Student: The binder covers a helical surface of the 50S ribosomal protein L29 from Fusobacterium.

The target sequence is: MTKLESTKKAICGQLGIKNREMVEEKLNSLAIDMLKRKNFLKKMNMTGKKNIEELSEKYTEITGRIIQKIKEINGIL

The starting antibody Fv is: VH: QVQLQESGAGLVKPSETLSLTCGVAGGSISDYYWSWIRQPPGKGLEWIGEINGSGRTNYNPSLKSRVTISVDTSKSQFSLKLSSVTAADTAVYYCARGQSKYYSVKIFGYWGQGTLVTVSS VL: DIQMTQSPSILSASVGDRVTITCRASQSIYVFLAWYQQKPGKAPTLVIYDASKLQSGVPSRFSGTESGTEFTLTISSLQPDDFATYYCQQLFSSPATFGQGTKLEIK

Backbone model:
Amino acid sequence: MTKLESTKKAICGQLGIKNREMVEEKLNSLAIDMLKRKNFLKKMNMTGKKNIEELSEKYTEITGRIIQKIKEINGIL
Amino acid sequence: QVQLQESGAGLVKPSETLSLTCGVAGGSISDYYWSWIRQPPGKGLEWIGEINGSGRTNYNPSLKSRVTISVDTSKSQFSLKLSSVTAADTAVYYCARGQSKYYSVKIFGYWGQGTLVTVSS
Amino acid sequence: DIQMTQSPSILSASVGDRVTITCRASQSIYVFLAWYQQKPGKAPTLVIYDASKLQSGVPSRFSGTESGTEFTLTISSLQPDDFATYYCQQLFSSPATFGQGTKLEIK
């Protein structure tokens, strides 16, 4: 199972999505952003203090986008 | 290294307007959402509202009719005006920075030291 | 508005104790919760974001968990520096809202 597919399955469980096909495009987009956010968190943990503010900014931009996408999905269901 | 500093009158008369300024050093004020948060003595925290560098505001509905937040990017400052104050508005007022440049992400990693404003006749 | 309810309001403990503070949201906020520590006369400081992620510089004895709408902050072995008031805060919906606080004091 790919990282993207396992992430989408986890999102479906967390959000209570029973009919994936209604939101498949938005679910895919959300999962990609969640994987991007994970990557920035890993980089922040690896680099110590150097560039931490820049990485934290990218992490939080993606966080804002994720919250918006969750609300869009909930509005459809 | 971002630093925030509140300033303004510490004593305000009832029915008048509370006015505070937050100076921002060590970062670009135009790039973030900036918040005002208050804490009555011995009590919890209340988010008042936020503004970004383009002047877009979001206010706590409980205070919205009395709150104006503004930003002056040339002075690296943002400000709070709270009208028609009563004793219930006595609190320590904090300015704080959100974590995102383009979205309202209310994780407050940077705070000013806080300033007490007392509403008293 | 999303209401955040903390328990207990006051927690008495000794150095070395394992302590747990609970925060419950009135509706789903997913993982979008932060924990703050505040000492008297000082601004709050961020301890945990995204329910479970430690802020840089925070000791590893602090941890956060979530289950549904319940969130916990745990200090595994309490140190003298940890006596403070703790606040949870949701960042999922506007307005941002805080719990009423938990004062952690020396027994």

How should I read its mutants?

Tutor: Every structure and binding outcome here is computed, not measured. H: and L: mark the binder's heavy and light chains, each numbered sequentially, and target residues have no prefix. Each mutant is compared with the template, the best design so far.

Student: The start has no reliable pose, so the contacts of H:Y32 in CDR-H1 are unknown. After H:Y32D, does binding go down?

Tutor: Yes, predicted binding drops, and the start remains the template. The mutant also lacks a reliable pose, so contacts cannot explain why.

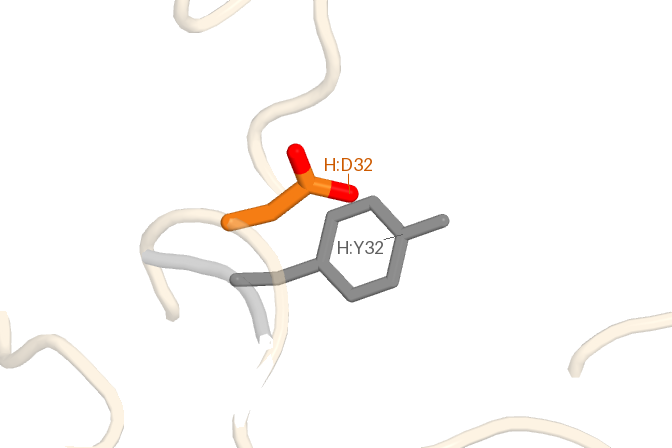
H:Y32D, old side chain gray and new orange, with no target residue (blue elsewhere) close enough to draw. Only one of the repeated predictions is pictured each time, with dashes for its possible hydrogen bonds; only those that persist from model to model count as bonds in the text.

Student: Does H:S100G+H:K101R, at two CDR-H3 positions with equally unknown contacts, hurt or help?

Tutor: It helps predicted binding and becomes the template. A credible pose appears, with H:G100 grazing T60 and E61, and H:R101 grazing E61. Glycine may let the loop bend while arginine suits the acidic surface, but neither can be credited alone.

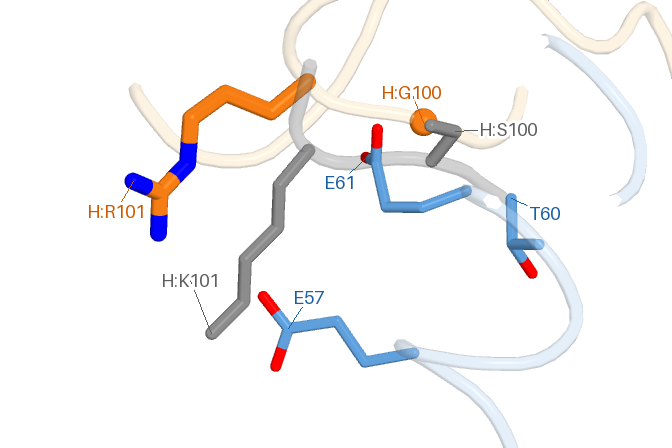
H:S100G+H:K101R with target E57, T60 and E61.

Student: H:V105 in CDR-H3 rests against T60 and T63, and L:L91 in CDR-L3 skims I67. Would you expect H:V105Y+L:L91V to bind less well?

Tutor: Yes, far weaker binding is expected, with no dependable pose. Tyrosine may crowd the threonines, though either mutation could be responsible.

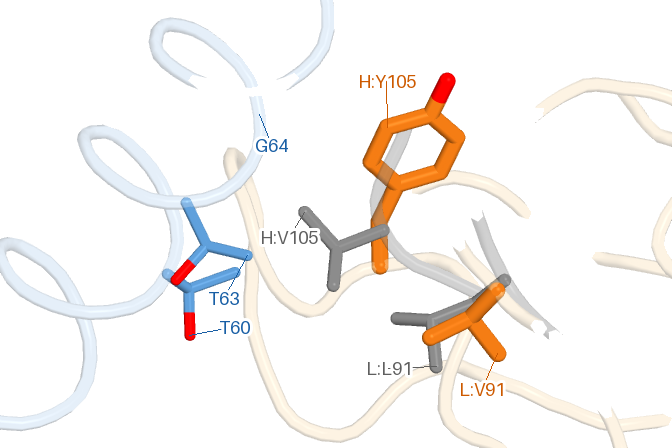
H:V105Y+L:L91V overlaid on the template's pose, with target T60, T63 and G64.

Student: L:Y30 in CDR-L1 lies against Q14, L15 and I70. Does binding fall after L:Y30L?

Tutor: Yes, predicted binding falls sharply, and the pose becomes uncertain. Leucine is hydrophobic but probably cannot cover this patch as a broad ring does.

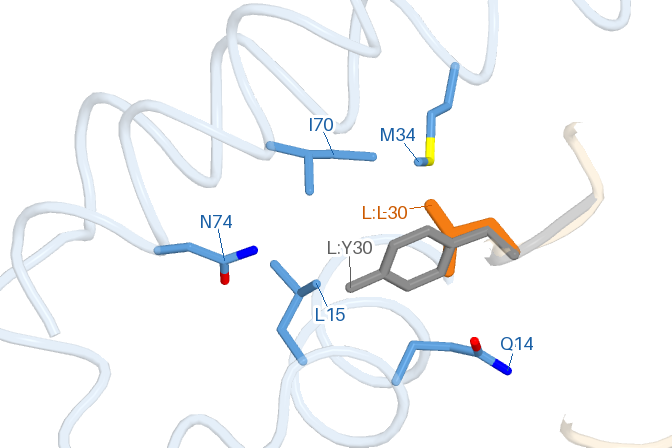
L:Y30L overlaid near target Q14, L15, I70 and N74.

Student: L:S93 in CDR-L3 just reaches K71. Does L:S93D hurt or help?

Tutor: Neither: predicted binding is about level, so the template keeps serine. Aspartate packs against K71 and forms a salt bridge, but the cost of stripping water from both charges may cancel the gain.

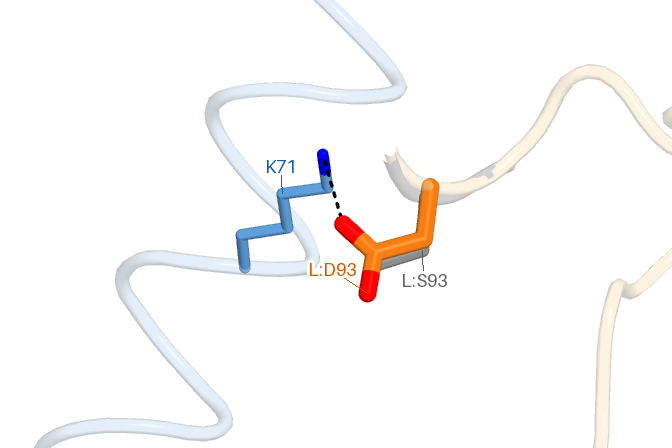
L:S93D with target K71.

Student: L:D50 in CDR-L2 makes a salt bridge with R37 and a hydrogen bond to Y59. Should I anticipate weaker binding from L:D50H?

Tutor: Yes, much weaker binding is predicted, without a trustworthy pose. Histidine is bulkier and lacks the negative charge, so it presumably cannot partner R37.

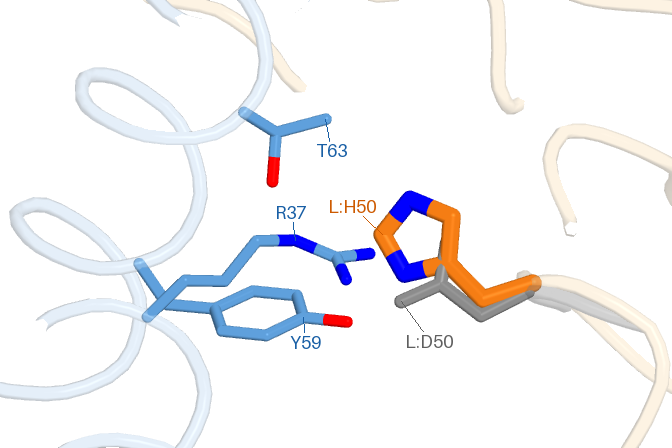
L:D50H overlaid near target R37, Y59 and T63.

Student: Back at the serine beside K71, does L:S93L lower binding?

Tutor: Yes, predicted binding drops steeply, and no clear pose remains. Serine's faint contact doesn't explain that. Since aspartate is tolerated, this position may prefer small polar residues.

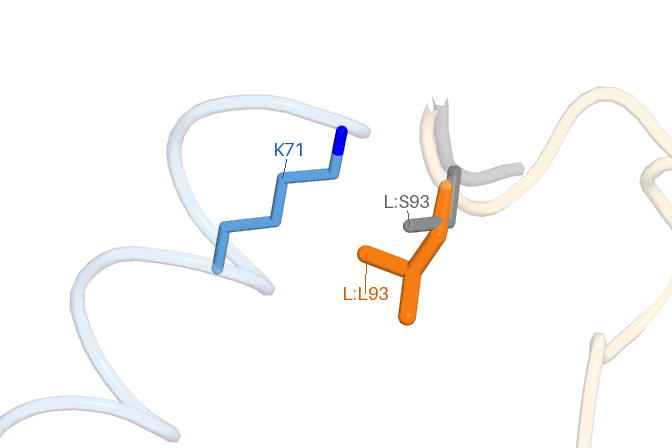
L:S93L overlaid near target K71.

Student: L:D50 holds R37 and Y59, while L:F92 in CDR-L3 covers I67 and I70 and makes a backbone hydrogen bond to K71. Does L:D50S+L:F92T help or hurt?

Tutor: It hurts badly in the prediction, leaving the pose unresolved. Both a charge and a large hydrophobic face disappear, and their effects cannot be separated.

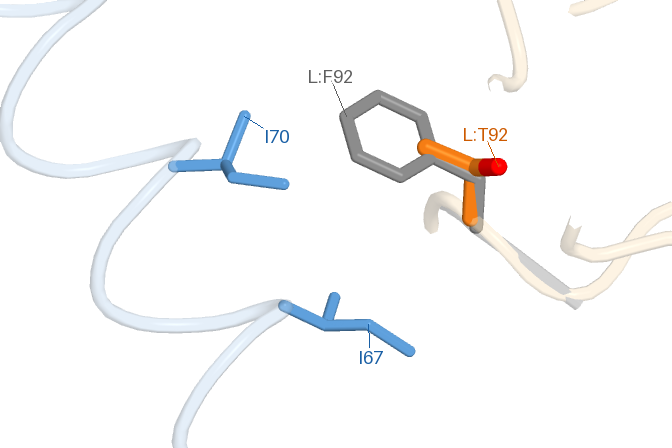
L:F92T overlaid near target I67 and I70.

Student: Would you expect L:Y30N, replacing the ring on Q14, L15 and I70, to bind less well?

Tutor: Yes, far poorer binding is expected, with no settled pose. Polar asparagine and nonpolar leucine both fall short, suggesting that tyrosine's size and shape matter.

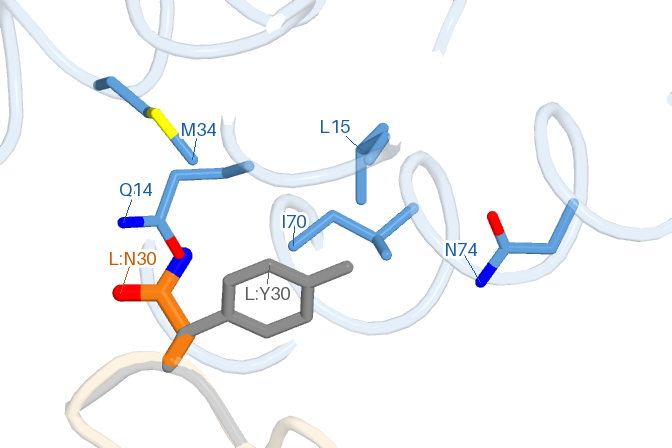
L:Y30N overlaid near target Q14, L15, I70 and N74.

Student: H:Q99 in CDR-H3 leans on T60 and hydrogen-bonds to it. After H:Q99L, does binding go down?

Tutor: Yes, predicted binding declines, and the pose is doubtful. Leucine's side chain cannot hydrogen-bond to the threonine, which may account for the loss.

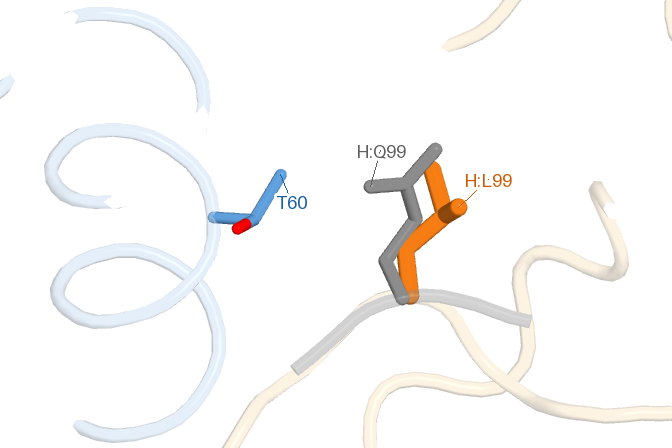
H:Q99L with target T60.

Student: H:V105L+L:Y30F changes the valine on T60 and T63 and the tyrosine on Q14, L15 and I70. Does it hurt or help?

Tutor: It greatly hurts modelled binding, and no convincing pose emerges. Leucine may fit poorly in valine's space, or the tyrosine hydroxyl may matter; the pair leaves that open.

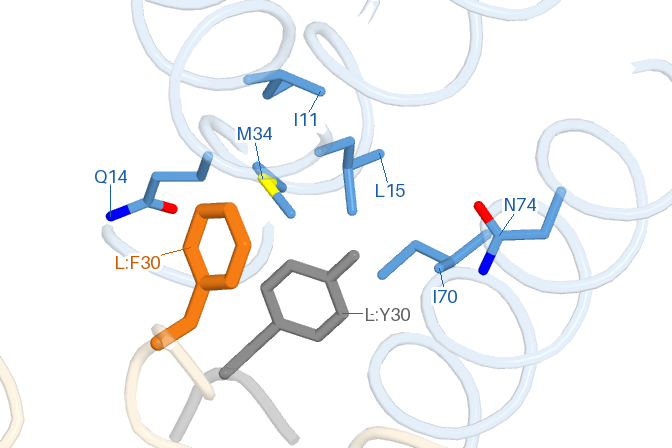
L:Y30F with target Q14, L15, I70 and N74.

Student: L:F32 in CDR-L1 sits against T63 and I67. Should I anticipate weaker binding from L:F32N?

Tutor: Yes, far weaker binding is predicted, with the placement uncertain. A small amide is probably a poor cover for these methyl-bearing side chains.

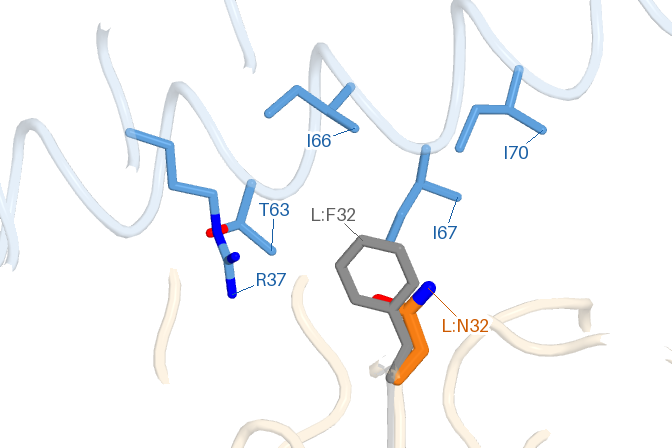
L:F32N overlaid near target T63, I66, I67 and I70.

Student: H:Q99 bonds to T60, and H:Y103, also in CDR-H3, lies along G64, R65 and Q68. Does binding fall after H:Q99W+H:Y103T?

Tutor: Yes, predicted binding falls, and the pose is unreliable. Bulky tryptophan may disrupt the T60 contact, but this pair alone cannot assign blame.

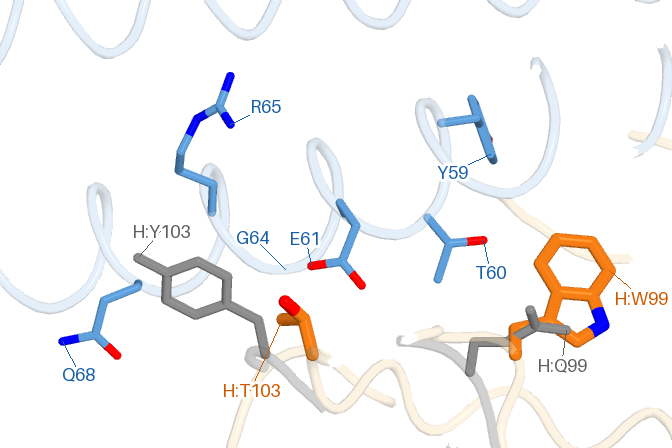
H:Q99W+H:Y103T overlaid near target T60, E61, G64, R65 and Q68.

Student: L:L91 only skims I67. Does L:L91Y hurt or help?

Tutor: It helps predicted binding and joins the template. Tyrosine still only skims I67, but L:F92 gains packing against K71, while L:Y30 loses its packing against Q14. The benefit may be indirect, through a shift in the light-chain loops.

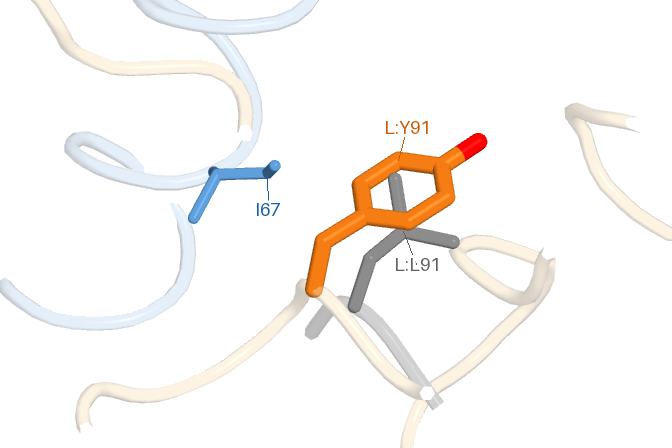
L:L91Y with target I67.

Student: Would you expect H:Y103T alone, replacing the ring along G64, R65 and Q68, to bind less well than this template?

Tutor: No, far better binding is expected, and the mutation is kept. Threonine nestles against T60 and E61. H:R97 gains a salt bridge with E57, and new hydrogen bonds link H:Y110 to E53 and L:Y30 to N74, although H:Q99 stops packing against T60. The smaller residue probably lets CDR-H3 settle along the acidic stretch. This points to H:Q99W as the problem in the earlier pair, though that template lacked L:L91Y.

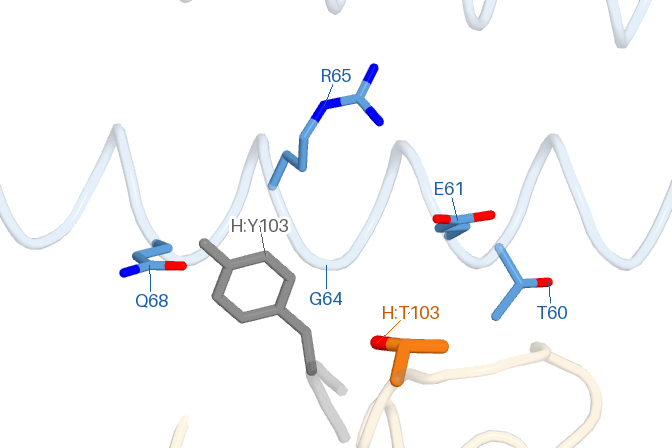
H:Y103T with target T60, E61, G64, R65 and Q68.

Student: Which design is best overall?

Tutor: H:S100G+H:K101R+H:Y103T+L:L91Y, which has a confidently modelled interface and far better predicted binding than the start.

Its sequence is: VH: QVQLQESGAGLVKPSETLSLTCGVAGGSISDYYWSWIRQPPGKGLEWIGEINGSGRTNYNPSLKSRVTISVDTSKSQFSLKLSSVTAADTAVYYCARGQGRYTSVKIFGYWGQGTLVTVSS VL: DIQMTQSPSILSASVGDRVTITCRASQSIYVFLAWYQQKPGKAPTLVIYDASKLQSGVPSRFSGTESGTEFTLTISSLQPDDFATYYCQQYFSSPATFGQGTKLEIK

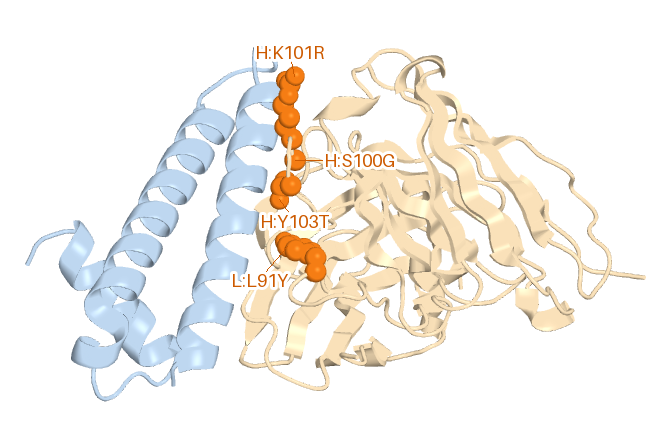
The final complex, target pale blue and binder pale orange, with side chains that differ from the start as orange spheres.

Student: What does this target want from a binder?

Tutor: The predictions favor aromatic rings at L:Y30, L:F32 and probably L:F92 over the hydrophobic patch of L15, I67 and I70, with tyrosine at L:91 alongside. They also favor acidic L:D50 facing R37 and Y59.

Around T60, they favor compact H:T103 and probably H:V105, polar H:Q99, and the H:G100 and H:R101 pair. The neighboring glutamates take charged or hydrogen-bonding partners: H:R97 and H:Y32 for E57, and H:Y110 for E53.

They disfavor replacing the CDR-L1 rings with smaller side chains, removing the charge at L:50, putting aspartate at H:32, or putting leucine at L:93 or H:99. An extra salt bridge to K71 brings no clear predicted gain.